Engineer: The target is an HPr family phosphocarrier protein from Eubacteriales: MIKVPVNFKRTEDAVEFVKIANEYPFQMDLASGSRIVDAKSLLGTIAISQAEGLSLRIYSNPSPSTEQLLNAMQNYL

The starting nanobody, numbered sequentially, is: QLQLVESGGGLVQAGGSMRLSCAASRNIGLYIVGWHRQAPGKQRELVAKIILSLPFYADSVKGRFTISRDNTKNTVYLQMNSLKVEDTAVYYCAARDLVDEDEYWGQGTQVTVSS

Analyst: All structures and outcomes here are computed predictions, untested by experiment.

Engineer: True or false: with L52D in CDR2, the binder no longer binds as well as the starting design.

Analyst: True, it is predicted to bind far less well. L52 rests against target P62 and E67, while the mutant has no reliable pose. Aspartate probably sacrifices nonpolar packing and repels that glutamate.

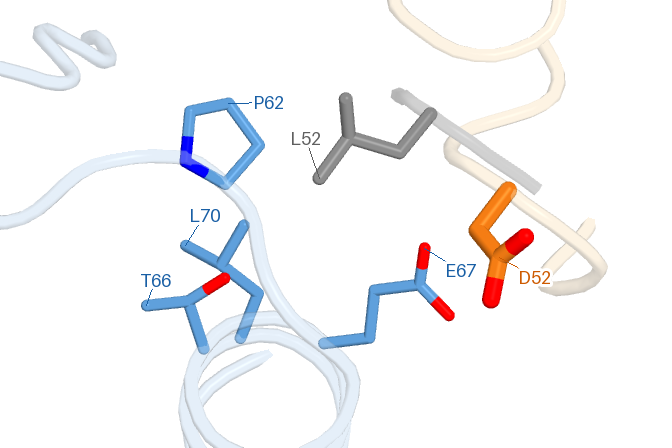
L52D near target P62, T66, E67 and L70, with the old side chain gray, the new one orange and target residues blue. Dashes in these pictures mark polar contacts in a single prediction; the discussion ignores those that don't recur across predictions.

Engineer: How does binding shift, if at all, with S53P?

Analyst: It shifts sharply downward in the prediction. Binder S53 hydrogen-bonds to target E67 through both backbone and side chain. Proline has neither an amide hydrogen nor a hydroxyl, which may explain why no convincing complex emerges.

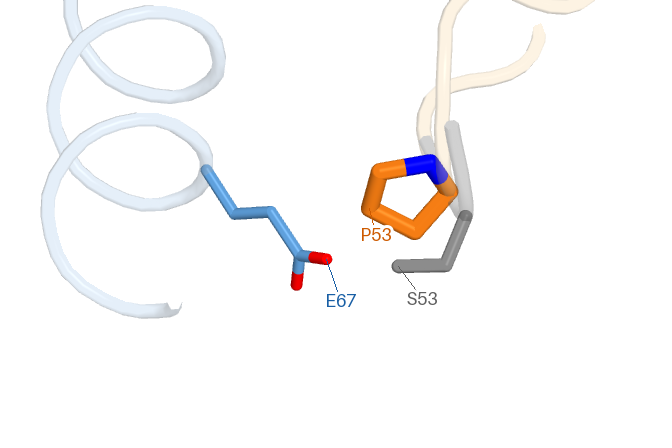
S53P beside target E67.

Engineer: Explain what F56N does to binding.

Analyst: It greatly impairs predicted binding. F56, in CDR2, lies against target Q74 and L77, but the mutant's placement is uncertain. Polar asparagine is presumably a poor partner for the leucine.

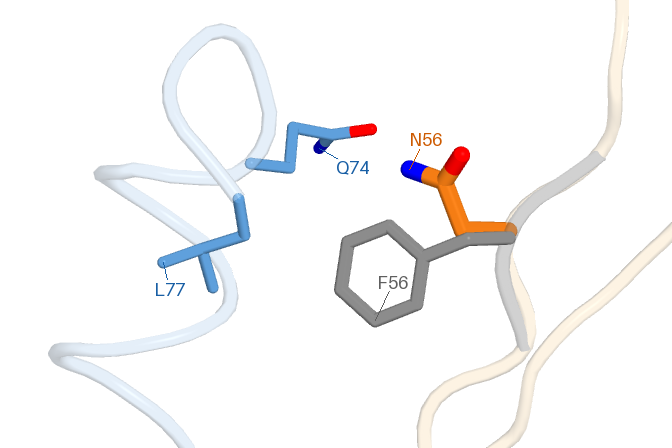
F56N laid onto the earlier design's pose, with target Q74 and L77.

Engineer: Can the F56I mutant out-bind the starting design?

Analyst: Yes, it is predicted to, and it becomes the working design. Isoleucine keeps the contact with target L77, while binder L54 takes over the one with target Q74. A smaller hydrophobic side chain may let the loop settle better.

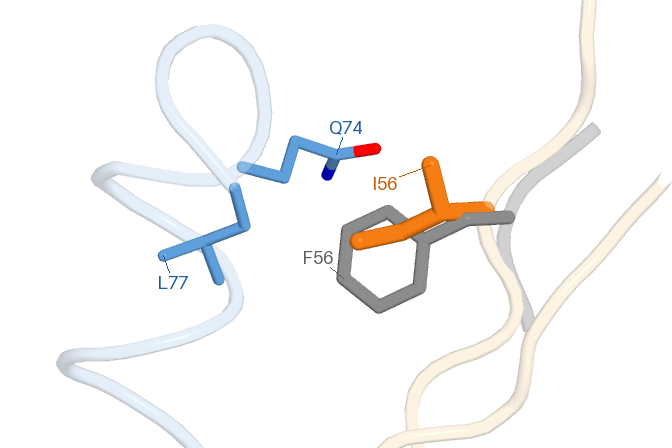
F56I with target Q74 and L77.

Engineer: True or false: adding R96K in CDR3 weakens binding.

Analyst: True, as modelled. Both arginine and lysine lean on target P5 and both are positive, so the contacts don't explain the drop.

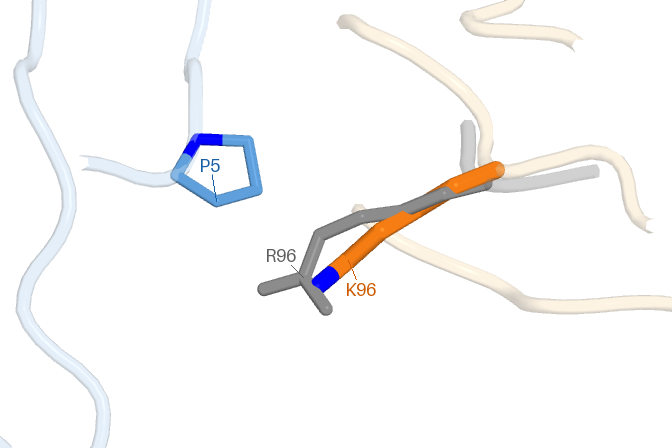
R96K next to target P5.

Engineer: Could you tell me how binding shifts with L52H and S53Y together?

Analyst: Predicted binding falls steeply, with no dependable pose. Leucine's packing against target P62 and E67 and serine's hydrogen bond to E67 are both at stake, so neither mutation can be blamed alone.

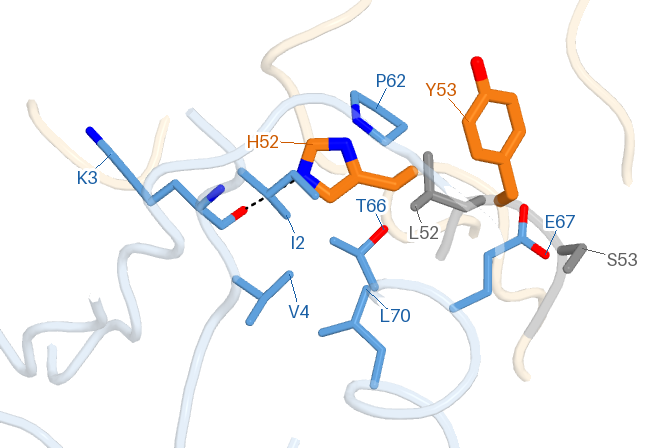
L52H and S53Y amid target residues including P62, E67 and L70.

Engineer: What does I51W do to binding?

Analyst: It severely impairs modelled binding. Binder I51 touches target L77, and the mutant cannot be placed with confidence. Tryptophan may be too bulky here.

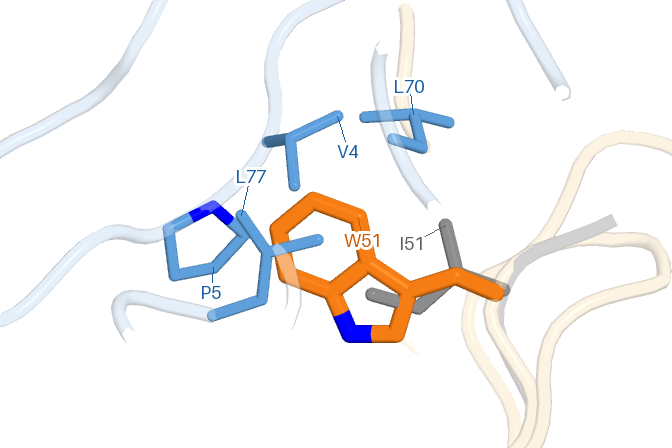
I51W laid onto the earlier design's pose, with target V4, P5, L70 and L77.

Engineer: Can L98F in CDR3 out-bind the working design?

Analyst: No, it is predicted to fall far short. Phenylalanine keeps leucine's contact with target I2 and backbone hydrogen bond with K3, and also reaches V4. Binder V99 gains a backbone bond to target K3, but binder I32 loses target P5. The ring may shift the binder at a cost the new contacts don't repay.

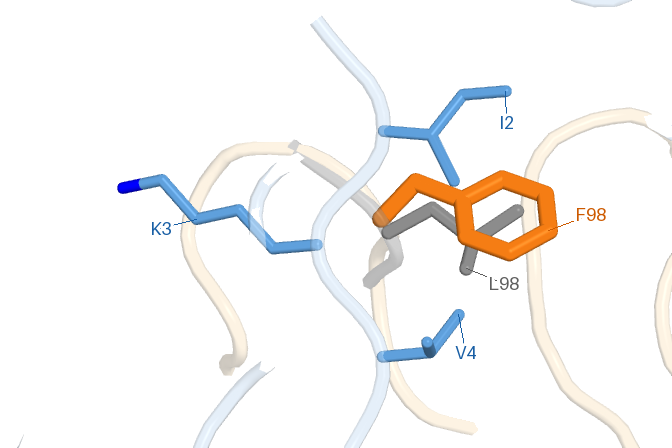
L98F alongside target I2, K3 and V4.

Engineer: True or false: with I51L and S53R, the binder no longer binds as well.

Analyst: True, computed binding is far weaker, and the pose is unresolved. Beforehand, binder I51 meets target L77 and binder S53 bonds to target E67. Arginine might seem suited to that glutamate, but the pairing hides its individual effect.

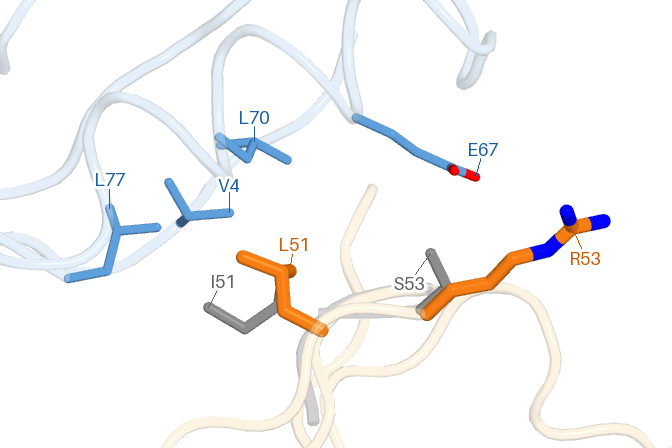
I51L and S53R with target V4, E67, L70 and L77.

Engineer: Does binding shift with L52F?

Analyst: It is predicted to shift downward. Phenylalanine retains target P62 and E67 and adds I2 and L70. Those gains don't explain the decline, though the rigid ring may fit less comfortably than leucine.

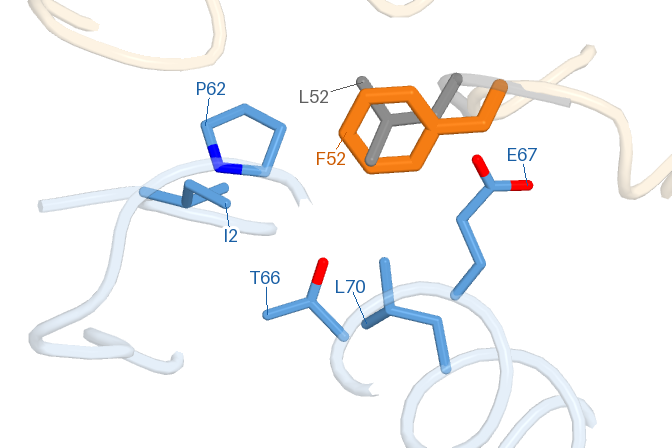
L52F among target I2, P62, T66, E67 and L70.

Engineer: Explain what P55T plus E101G does.

Analyst: The pair greatly impairs predicted binding. Binder position 55 only grazes target Q74 either way. Glycine gives up E101's packing against target K3 and hydrogen bond to target S55, while binder I32 and L98 lose target P5 and I2, respectively. E101G looks the likelier cause, but it isn't isolated.

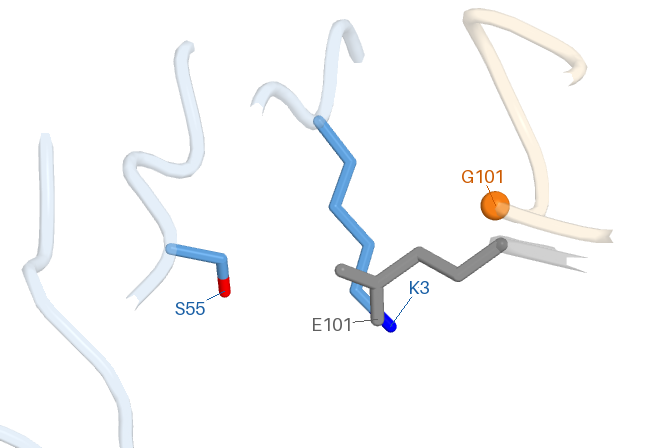
E101G with target K3 and S55.

Engineer: Can L54Q out-bind the working design?

Analyst: No, it falls far short in the prediction. Glutamine keeps target L70 and N71 but loses Q74, although binder L52 now reaches target L70. This face of the helix seems to prefer a nonpolar partner.

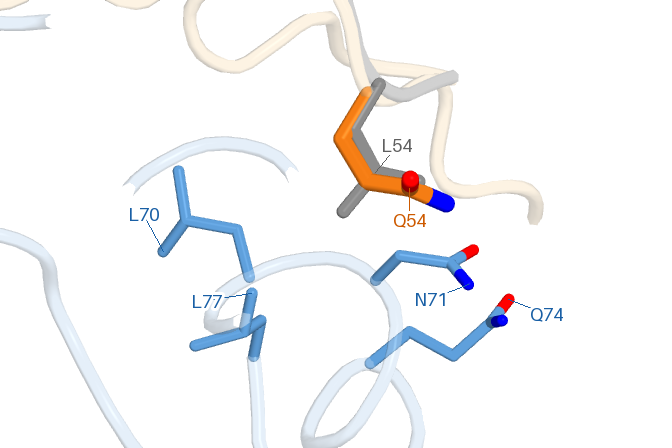
L54Q near target L70, N71, Q74 and L77.

Engineer: True or false: L98E weakens binding.

Analyst: True, predicted binding is much weaker, with no trustworthy pose. Leucine covers target I2 beside its backbone bond with target K3, and burying a charge there is probably costly.

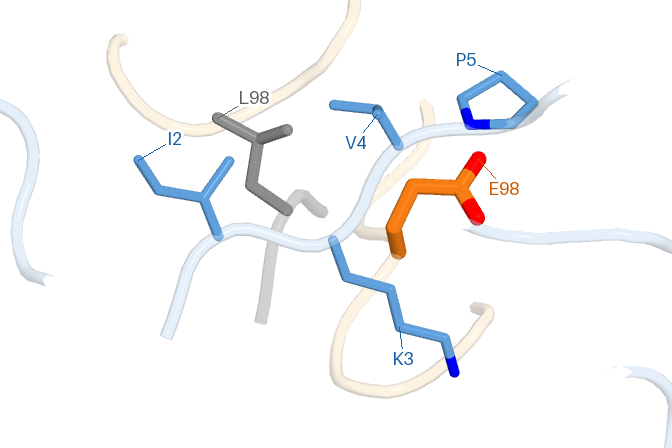
L98E beside target I2, K3, V4 and P5.

Engineer: How does binding shift, if at all, with G29D and V33M in CDR1?

Analyst: It shifts upward in the prediction, and both join the working design. Neither position contacts the target steadily before or after, but binder I51 gains target V4. The effect may be indirect, and neither mutation can take the credit alone.

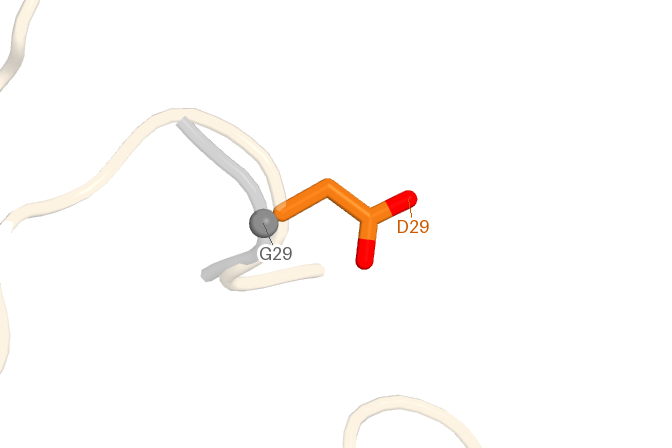
G29D, with no target residue close enough to draw.

Engineer: Explain what E101D does to binding.

Analyst: It strongly impairs computed binding. Aspartate still touches target K3 but loses the hydrogen bond to target S55, and binder S53 loses its backbone bond to target E67. The charge is the same, so reach probably matters.

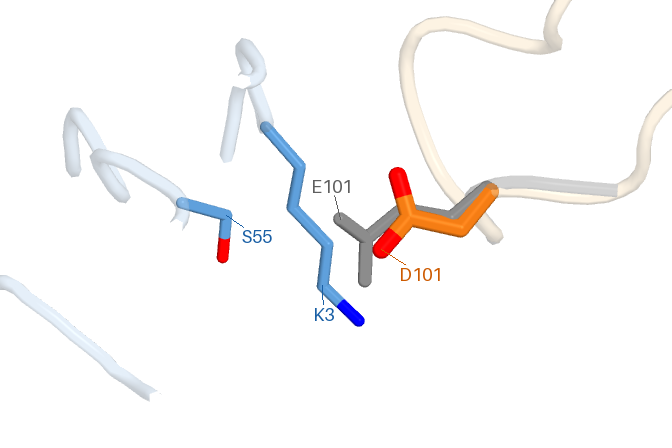
E101D near target K3 and S55.

Engineer: Can P55A out-bind the working design?

Analyst: No, the prediction is roughly a tie, so proline stays. Neither residue makes lasting contact with the target, which fits the indifference.

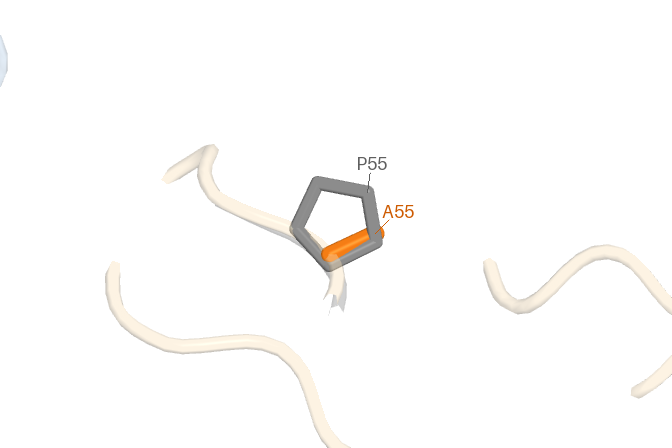
P55A, with no target residue near enough to show.

Engineer: True or false: with L54M, the binder no longer binds as well.

Analyst: True, it is expected to bind less well. Methionine keeps target L70, N71 and Q74, but binder I51 loses target V4. Leucine's branched shape may seat CDR2 better.

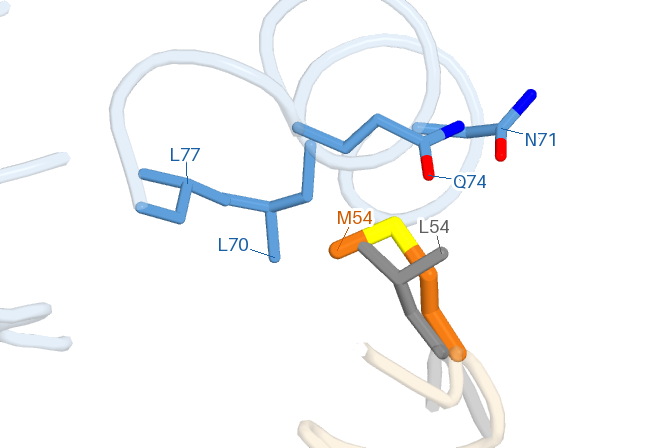
L54M with target L70, N71, Q74 and L77.

Engineer: Could you tell me how binding shifts with D29E and R96E?

Analyst: Modelled binding drops sharply, leaving no credible pose. Binder D29 has no steady target contact, whereas binder R96 rests on target P5. That makes the charge reversal the stronger suspect, though the two aren't separated.

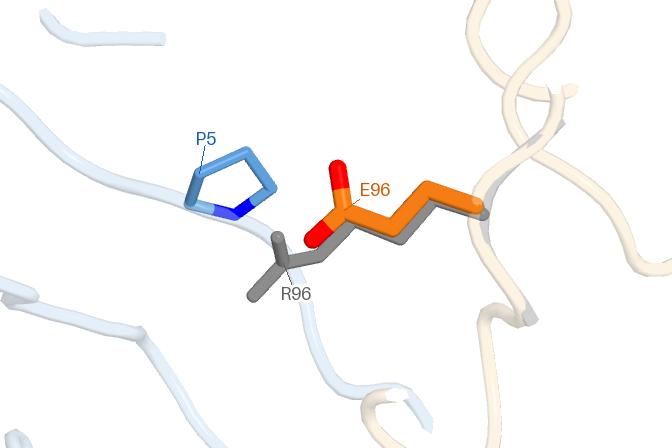
R96E beside target P5.

Engineer: Explain what L98M does to binding.

Analyst: It enhances predicted binding and is kept. Methionine preserves the packing against target I2 and the backbone bond with target K3. Binder V99 adds a backbone bond to that lysine, and binder L52 gains target L70. A flexible, nonpolar chain may suit this strand better than leucine's branch, phenylalanine's ring or glutamate's charge.

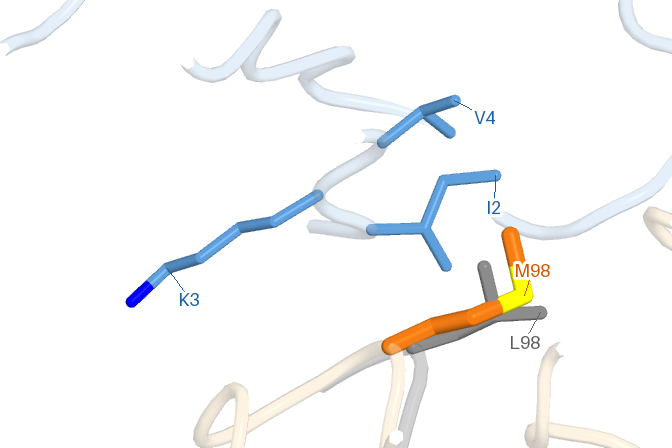
L98M alongside target I2, K3 and V4.

Engineer: Which design is best overall?

Analyst: The one carrying G29D, V33M, F56I and L98M. It has a confidently modelled interface and is predicted to bind far better than the start: QLQLVESGGGLVQAGGSMRLSCAASRNIDLYIMGWHRQAPGKQRELVAKIILSLPIYADSVKGRFTISRDNTKNTVYLQMNSLKVEDTAVYYCAARDMVDEDEYWGQGTQVTVSS

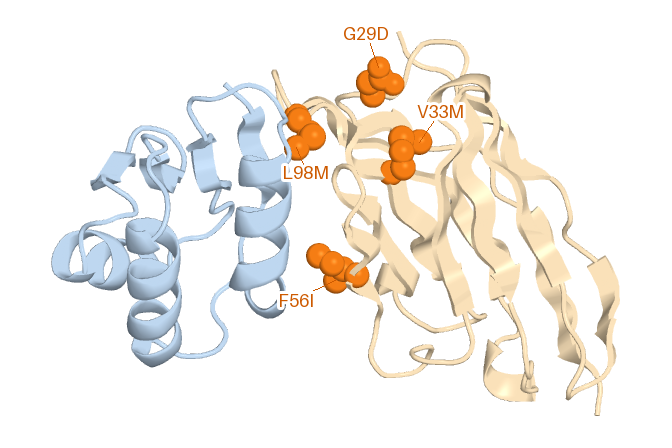
The final complex, with the target pale blue, the binder pale orange and side chains that differ from the start as orange spheres.

Engineer: What does this target want from a binder?

Analyst: The predictions favor medium-sized, branched hydrophobic residues in CDR2: I51 against target V4 and L77, L52 against target P62, E67 and L70, L54 along target L70, N71 and Q74, and I56 on target L77. Among them, the binder's small S53 supplies hydrogen bonds to target E67.

In CDR3, they favor arginine at 96 against target P5, flexible M98 on target I2, backbone bonds from 98 and 99 to target K3, and a glutamate at 101 long enough to reach target S55. In CDR1, L30 and I32 touch target P62 and V4, respectively, while binder D29 and M33 are favored as a pair without steady contact.

The predictions argue against aromatic rings at binder positions 51, 52 and 98, polar or charged replacements at 52, 54, 56 and 98, and proline at 53. Even the conservative R96K, L54M and E101D cost predicted binding, so side-chain shape appears to matter alongside chemistry.